Target, a DUF929 family protein from Ferrimicrobium sp.: YVGAEFCPYCAAERWAIVGALSKFGTFKGLELMESSSTDVYPNTNTFSFLHASYSSPYLSLVTREIETRTHAPLQTLTTKENDLLQSYDVPPYVPSTQYDGSIPFVDFANKFVIDGASYSPQVLAGLNWQTIAATLSDPTSPVAQSIGGAVNEITATVCVMTHNQPGSVCKTSLIQSLQKKL

Starting design, a 71-residue minibinder: MNKKQIFILIILGKIVIFYSSSLEEAKKAFGDLMKENGASKEEAKEIAKELKKKFPNFKIDSDEELDELLK

Structure prediction before any mutation:
């Protein structure tokens, strides 16, 4: 994962990453934050990966937040991470050159990529962290449909990487169906 | 832990319980979350009480069960 703290699209995607990877492991030290106040989708309430870690028997997670909420430099990509971005955050691996080098970017073992947010941060507008978390369990809400859809896509992708382990997560009809579309 | 950290664990607890497919998975995921984040038994009890308000079927049957989940 490569993103930035200012970015409302990164803010939206972090909800889906946390939801999906919590099925495979455990986050430690997640903090609450909000995106830039001066964006088109200002003050999007989300998690921070900056000081967090992730533990899993199935996969490892590497996160980089390249800029602060105010666009100051934060974390630096390694040469290899920068090469991944330049190699895979481009066509044909992403649908358009407008996503070239863009964030959020997620690489799945050099096999799959996600470029840009999996859903619009507009669905989170004006919602605090408690409301977002509570609304996730309401299947009729725009929040649950958007985050849940992204969670299912990420889950299906991880399940390909893990060879459907654990089976309780991966061997559902929904996840198996989504894998066929990858 | 301070009140902010407990609040964050309540939010994460809601997420891990929601995405669990069974009560036993939910309990295991809760226990792992508490252990990884250094929650005391008393803090884990407080958090579990808050989670039960949203998920009435989420319950830990005894202090002994909670001890096993936190081992």
């Amino acid at each position: 994962y490569v993103g930035a703290e200012f970015c409302p699209y990164c803010a939206a995607e972090r909800w889906a990453i946390v939801g999906a990877l919590s099925k495979f492991g455990t986050f430690k030290g997640l903090e609450l934050m909000e995106s830039s106040s001066t964006d088109v989708y200002p003050n999007t309430n989300t998690f921070s990966f900056l000081h967090a870690s992730y533990s899993s028997p199935y996969l490892s997670l590497v996160t980089r937040e390249i800029e602060t909420r105010t666009h100051a430099p934060l974390q630096t990509l390694t040469t290899k991470e920068n090469d991944l971005l330049q190699s895979y955050d481009v066509p044909p691996y992403v649908p358009s050159t407008q996503y070239d080098g863009s964030i959020p970017f997620v690489d799945f073992a050099n096999k799959f990529v996600i470029d840009g947010a999996s859903y619009s941060p507009q669905v989170l507008a004006g919602l605090n962290w408690q409301t977002i978390a509570a609304t996730l369990s309401d299947p009729t809400s725009p929040v649950a449909q958007s985050i849940g859809g992204a969670v299912n896509e990420i889950t299906a992708t991880v399940c390909v990487m893990t060879h459907n382990q654990p089976g309780s997560v991966c061997k559902t009809s929904l996840i198996q169906s989504l894998q066929k579309k990858l | 832990m301070n009140k902010k950290q407990i609040f964050i664990l309540i939010i994460l607890g809601k997420i891990v319980i929601f995405y669990s497919s069974s009560l036993e998975e939910a309990k295991k995921a809760f226990g792992d979350l508490m252990k990884e984040n250094g929650a005391s038994k008393e803090e884990a009890k407080e958090i579990a009480k808050e989670l039960k308000k949203k998920f009435p079927n989420f319950k830990i049957d005894s202090d002994e069960e909670l001890d096993e989940l936190l081992k």

The binder's first helix lies along a largely hydrophobic target surface that includes Trp15, Leu30, Leu32, Phe47, Ala133 and Leu136. Its second helix meets the target's strand and loop from Thr26 to Gly29, while its third helix and the following loop reach target Ala134 and Ser137.

All structures here, and all gains, losses and ties in binding, are computed rather than measured. Each design mutates the template, meaning the best binder so far.

## Design 1: Lys14Gln

Binder Lys14, in the first helix, has no steady target contact. Is predicted binding better after Lys14Gln, or not?

Better, yes. Gln14 rests against target Ala133, and a shorter, neutral side chain may suit this nonpolar spot. The mutation joins the template.

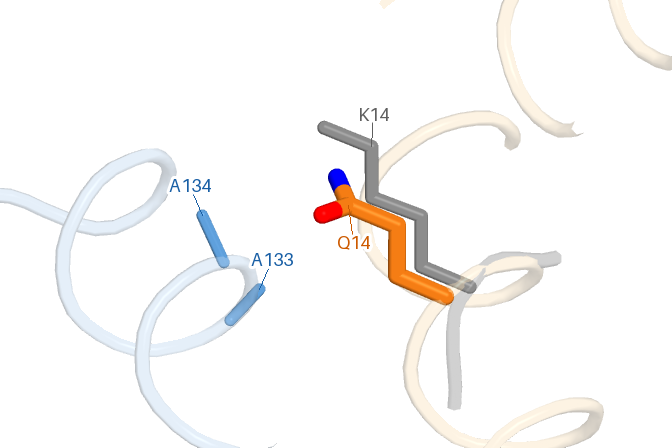
Lys14Gln, with the old side chain in gray, the new one in orange, and target Ala133 and Ala134 in blue. Each close-up shows one of several predicted models, with close polar atoms joined by dashes; only those that persist from model to model count as bonds in the text.

## Design 2: Tyr19Glu

Binder Tyr19, in the first helix, touches target Gly19, Lys23 and Val151. So if I introduce Tyr19Glu, does predicted binding go down?

Yes, it drops sharply. Glutamate keeps the first two contacts but loses target Val151. A charged group is probably a poor substitute for the ring's broad packing surface.

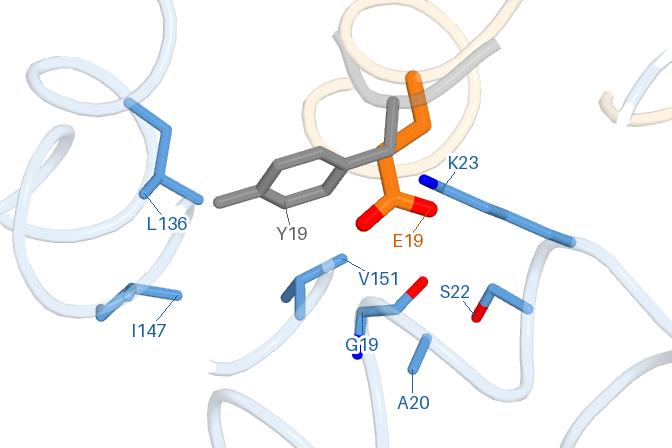
Tyr19Glu among target residues including Gly19, Lys23 and Val151.

## Design 3: Glu36Gln

Binder Glu36, in the second helix, leans on target Thr26. Would Glu36Gln help or hurt the modelled interaction?

Hurt, and badly. Glutamine still touches Thr26, so the contacts do not explain the loss. The negative charge may matter near target Lys28.

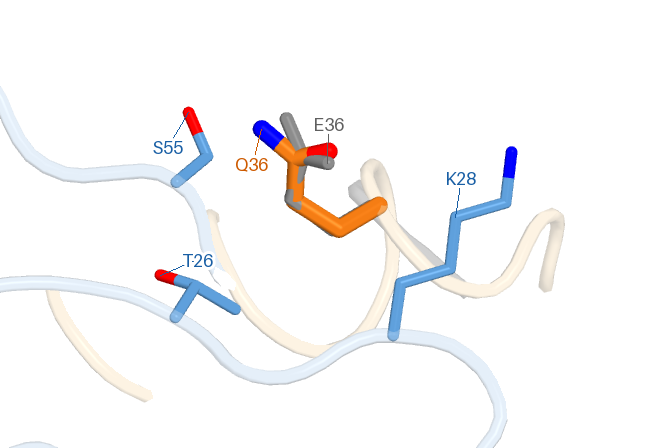
Glu36Gln beside target Thr26, Lys28 and Ser55.

## Design 4: Leu33His

Binder Leu33, in the second helix, also meets target Thr26. Does Leu33His disrupt the predicted association?

No, association is about the same, and the template keeps leucine. Histidine adds contacts with target Ser22 and Phe27, including a hydrogen bond to the Phe27 backbone. The binder's first helix both gains and loses contacts, which may offset the benefit.

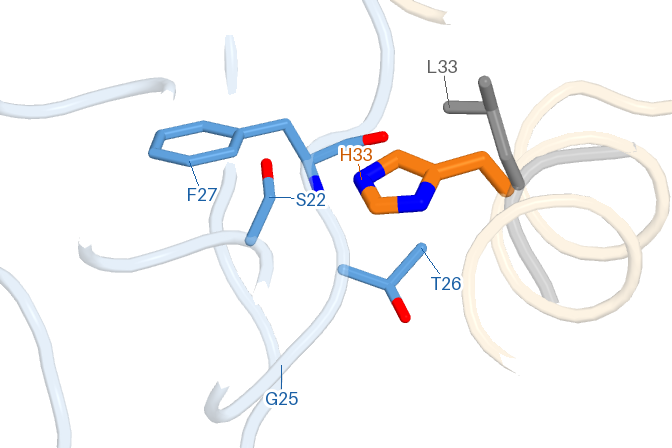
Leu33His with target Ser22, Gly25, Thr26 and Phe27.

## Design 5: Asp32Pro

Binder Asp32, in the second helix, only grazes target Thr26. Is computed binding better after Asp32Pro, or not?

It's worse. Proline settles against Thr26 and the first helix gains contacts, but proline lacks a backbone amide hydrogen and may strain its own helix.

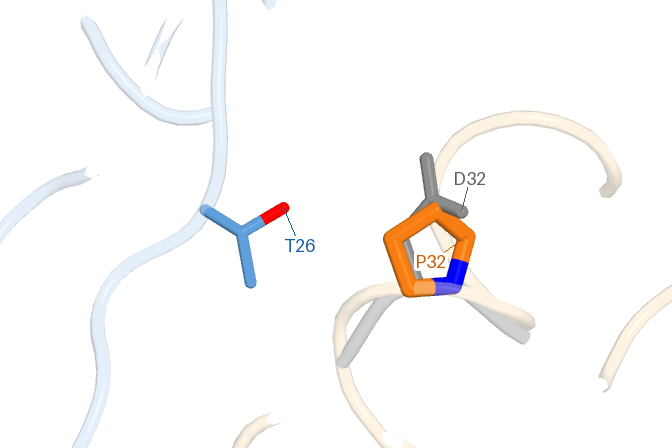
Asp32Pro next to target Thr26.

## Design 6: Leu12Gln

Binder Leu12, in the first helix, sits against target Leu30 and Phe47. If I introduce Leu12Gln, does predicted binding fall?

Yes, steeply. The binder cannot be placed reliably on the target, so its new contacts are unknown. Burying a polar amide against these hydrophobic residues is probably costly.

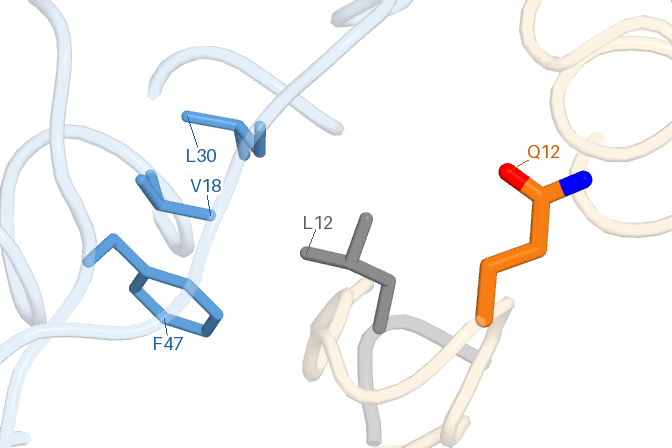
Leu12Gln laid onto the template's pose, near target Val18, Leu30 and Phe47.

## Design 7: Glu36Lys

Binder Glu36 touches target Thr26. Would reversing its charge with Glu36Lys help or hurt the predicted interaction?

Hurt, by a wide margin. Lysine keeps that contact and adds a hydrogen bond to target Ser55, so the contacts offer no explanation. As with glutamine, losing the negative charge may matter in this template.

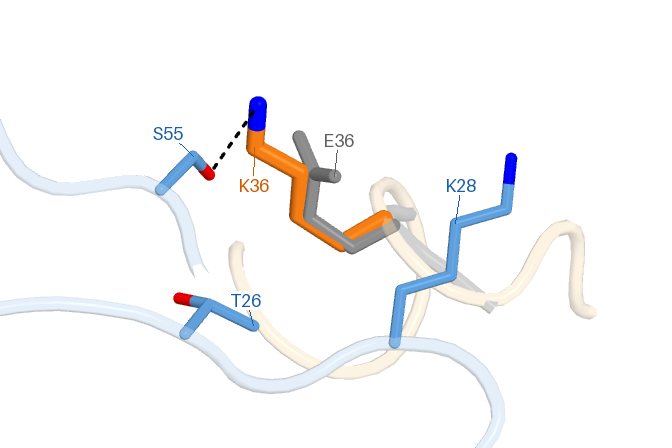
Glu36Lys with target Thr26, Lys28 and Ser55.

## Design 8: Phe18Ala

Binder Phe18, in the first helix, lies against target Leu136 and Ser137. Does Phe18Ala disrupt the modelled association?

No, association is promoted. Alanine keeps only the Leu136 contact, but neighboring binder Tyr19 leaves target Lys23, reaches target Leu136 and Ile147, and hydrogen-bonds to the target's Gly148 backbone. Removing one ring seems to let the other seat better. Phe18Ala joins Lys14Gln in the template.

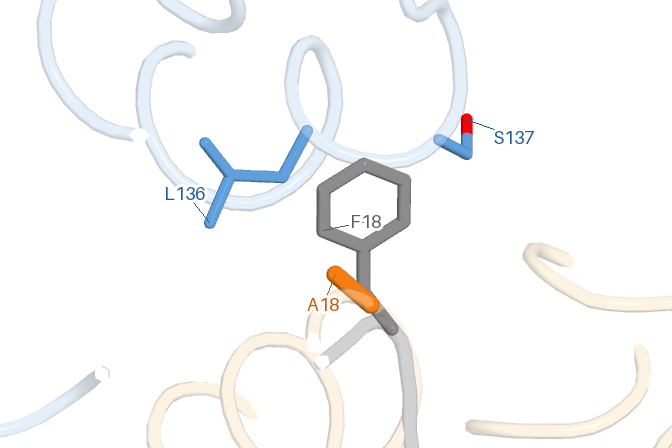
Phe18Ala beside target Leu136 and Ser137.

## Design 9: Glu36Lys with Ala18

Binder Glu36 still touches target Thr26 in the new template. Is predicted binding better after Glu36Lys here, or not?

Not better; essentially unchanged, so glutamate stays. Lysine touches target Thr26 and Lys28 and hydrogen-bonds to target Ser55. Its earlier penalty is gone, perhaps because the first helix now anchors the binder better.

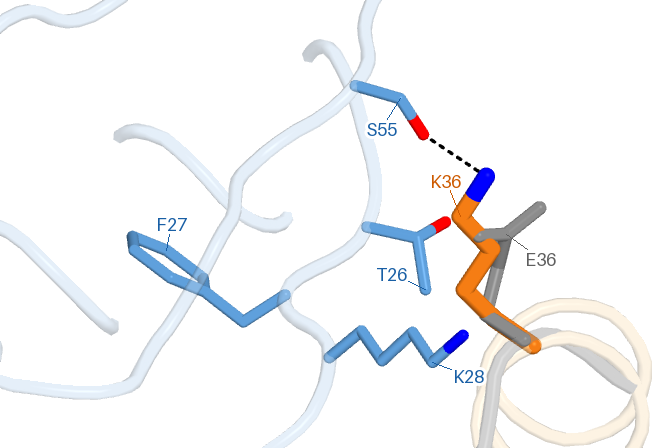
Glu36Lys near target Thr26, Phe27, Lys28 and Ser55.

## Design 10: Glu36Ala

So if I introduce Glu36Ala, trimming the binder side chain that leans on target Thr26, does computed binding go down?

No, it holds steady. Alanine only brushes target Thr26 and Lys28, suggesting that this template depends little on position 36. The mutation is not kept.

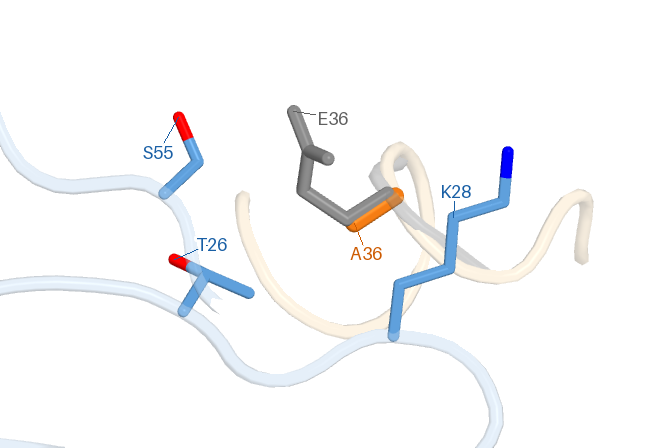
Glu36Ala with target Thr26, Lys28 and Ser55.

## Design 11: Tyr19Asn

Binder Tyr19 now contacts target Gly19, Leu136, Ile147, Gly148 and Val151, hydrogen-bonding to the Gly148 backbone. Would Tyr19Asn help or hurt the predicted interaction?

Hurt. Of those partners asparagine keeps only Val151, though its backbone hydrogen-bonds to target Lys23. It is probably too short and polar to replace the ring.

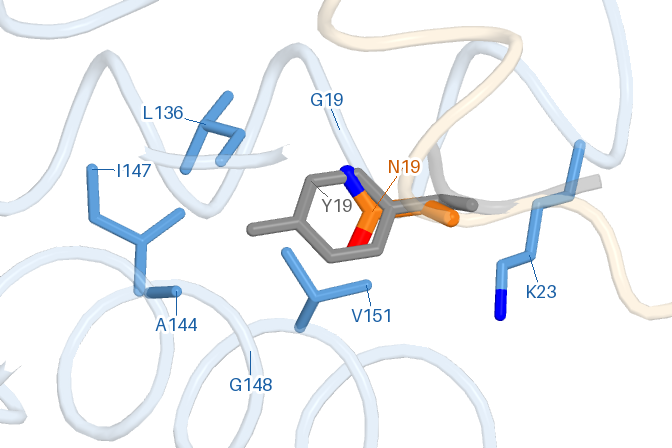
Tyr19Asn among target residues including Lys23, Leu136, Gly148 and Val151.

## Design 12: Gln14Thr

Binder Gln14 rests on target Ala133. Does Gln14Thr disrupt the computed association?

No, it is largely unaffected. Threonine keeps the Ala133 contact while binder Ile15 and Tyr19 exchange some partners, so a smaller residue seems sufficient. The template retains glutamine.

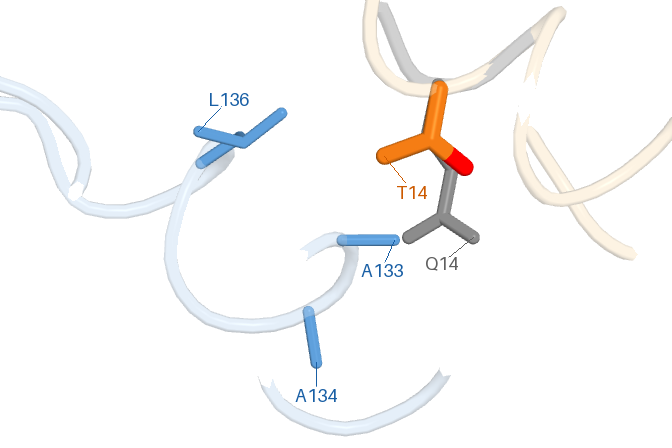
Gln14Thr beside target Ala133, Ala134 and Leu136.

## Design 13: Gln14Arg

Gln14Arg restores a positive charge where binder Gln14 meets target Ala133. Is predicted binding better, or not?

Not better; about the same, and glutamine stays. Arginine also touches Ala133, which suggests that the original lysine's drawback lies in missing this contact more than in its charge or length.

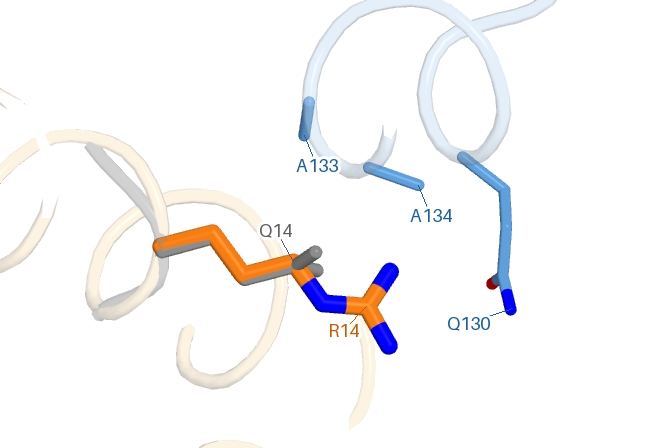
Gln14Arg with target Gln130, Ala133 and Ala134.

## Design 14: Asn37Tyr

Binder Asn37, in the second helix, hydrogen-bonds to the target backbone at Phe27 and Gly29. If I introduce Asn37Tyr, does modelled binding go down?

Yes, it drops. Tyrosine touches target Lys28 and bonds to the target backbone at Gly29 and Leu30, but the Phe27 bond disappears and binder Leu33 loses target Thr26. The bulky ring may displace the helix from the strand.

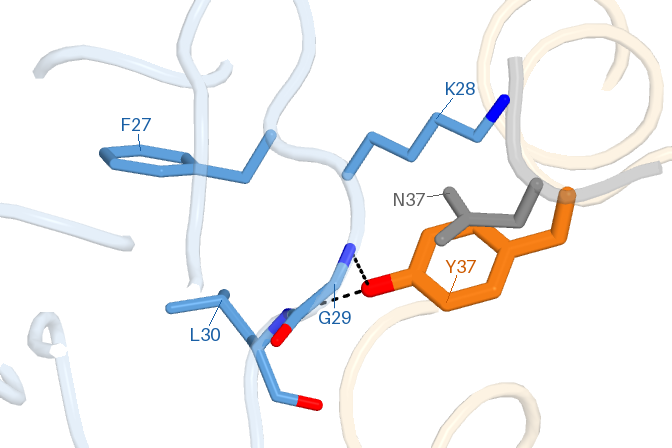
Asn37Tyr along target Phe27, Lys28, Gly29 and Leu30.

## Design 15: Val16Leu

Binder Val16, in the first helix, scarcely reaches target Ser22. Would Val16Leu help or hurt the predicted interaction?

Hurt. Leucine makes fuller contact with Ser22, which does not explain the decline. The extra bulk might crowd this spot.

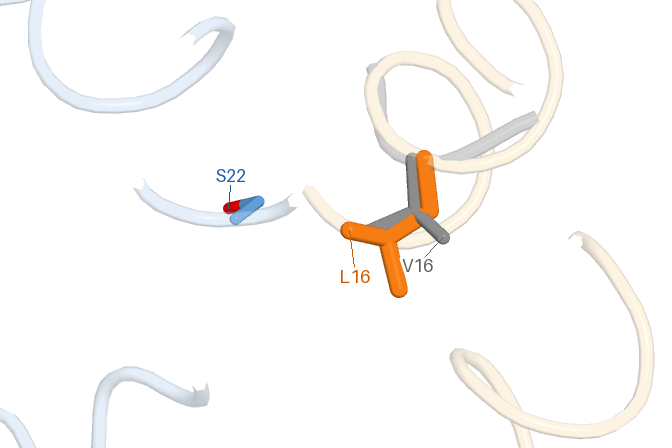
Val16Leu next to target Ser22.

## Design 16: Ile15Tyr

Binder Ile15, in the first helix, nestles among target Trp15, Phe47 and Leu136. Does Ile15Tyr disrupt the predicted association?

Yes, severely. Tyrosine keeps those partners, adds target Gly19 and hydrogen-bonds to the target's Trp15 backbone. However, binder Ala18 and Tyr19 both lose target Leu136, and Tyr19 also loses target Ile147. The larger residue probably pries its neighbors out of place.

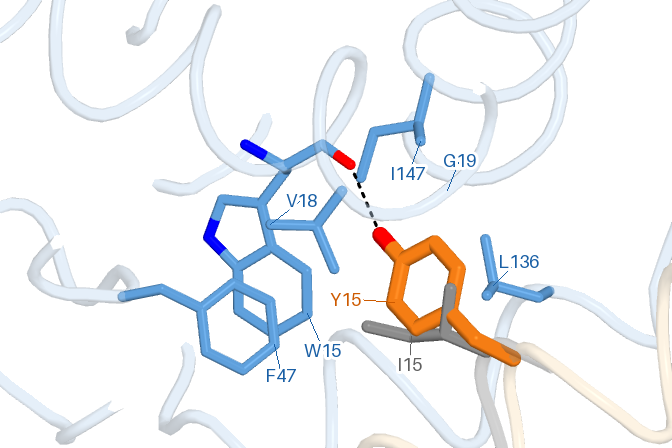
Ile15Tyr among target residues including Trp15, Gly19, Phe47 and Leu136.

## Design 17: Leu12Asp

Binder Leu12 contacts target Leu30 and Phe47. Is computed binding better after Leu12Asp, or not?

It's far worse. As with glutamine, no trustworthy bound arrangement emerges. This hydrophobic patch probably cannot repay the cost of stripping water from a polar or charged group.

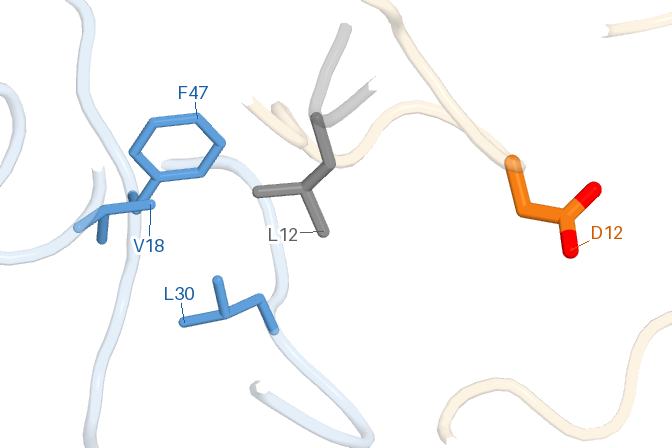
Leu12Asp laid onto the template's pose, near target Val18, Leu30 and Phe47.

## Design 18: Leu33His with Ala18

Binder Leu33 touches target Thr26. So if I introduce Leu33His now that the template carries Ala18, does predicted binding go down?

No, it goes up, and the mutation is kept. Histidine again contacts target Ser22, Thr26 and Phe27 and hydrogen-bonds to the Phe27 backbone. These contacts match design 4, so the difference may lie in how the first helix adjusts. Here binder Ile11 gains target Leu32, binder Ile15 trades target Phe47 for Gly19, and binder Tyr19 trades target Gly19 for a hydrogen bond to the target's Ala144 backbone.

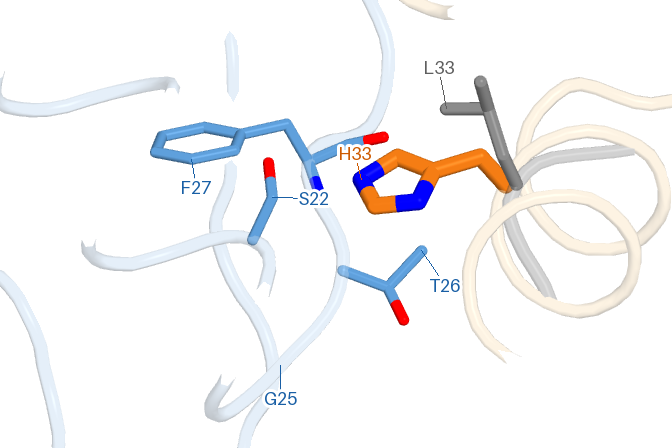
Leu33His beside target Ser22, Gly25, Thr26 and Phe27.

## What does this target want from a binder?

The best design carries Lys14Gln/Phe18Ala/Leu33His. It is predicted to bind far better than the starting design, and its interface is modelled with confidence.

Its sequence: MNKKQIFILIILGQIVIAYSSSLEEAKKAFGDHMKENGASKEEAKEIAKELKKKFPNFKIDSDEELDELLK

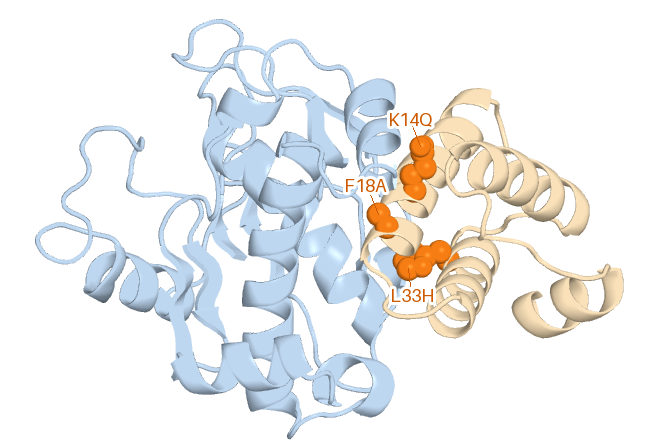
The final complex, with the target in pale blue, the binder in pale orange and the Lys14Gln/Phe18Ala/Leu33His side chains as orange spheres.

The predictions favor a hydrophobic face on the binder's first helix, with leucine at 12, isoleucine at 15 and tyrosine at 19, whose ring covers nonpolar target residues while its hydroxyl can reach the backbone. Binder Phe7 and Ile11 extend this face, although neither is varied. Small residues are favored alongside, valine at 16 and alanine at 18. Position 14 accepts glutamine, threonine or arginine, all of which reach target Ala133.

On the binder's second helix, the predictions favor histidine at 33 and asparagine at 37, both hydrogen-bonding to the target backbone at Phe27. Context matters here: His33 helps, and Lys36 is tolerated, only once Ala18 is present.

The predictions argue against polar residues at binder position 12, short polar replacements at 19, added bulk at 15, 16 or 37, and proline at 32. Extra contacts alone are a poor guide, since several designs gain them and are still expected to bind worse.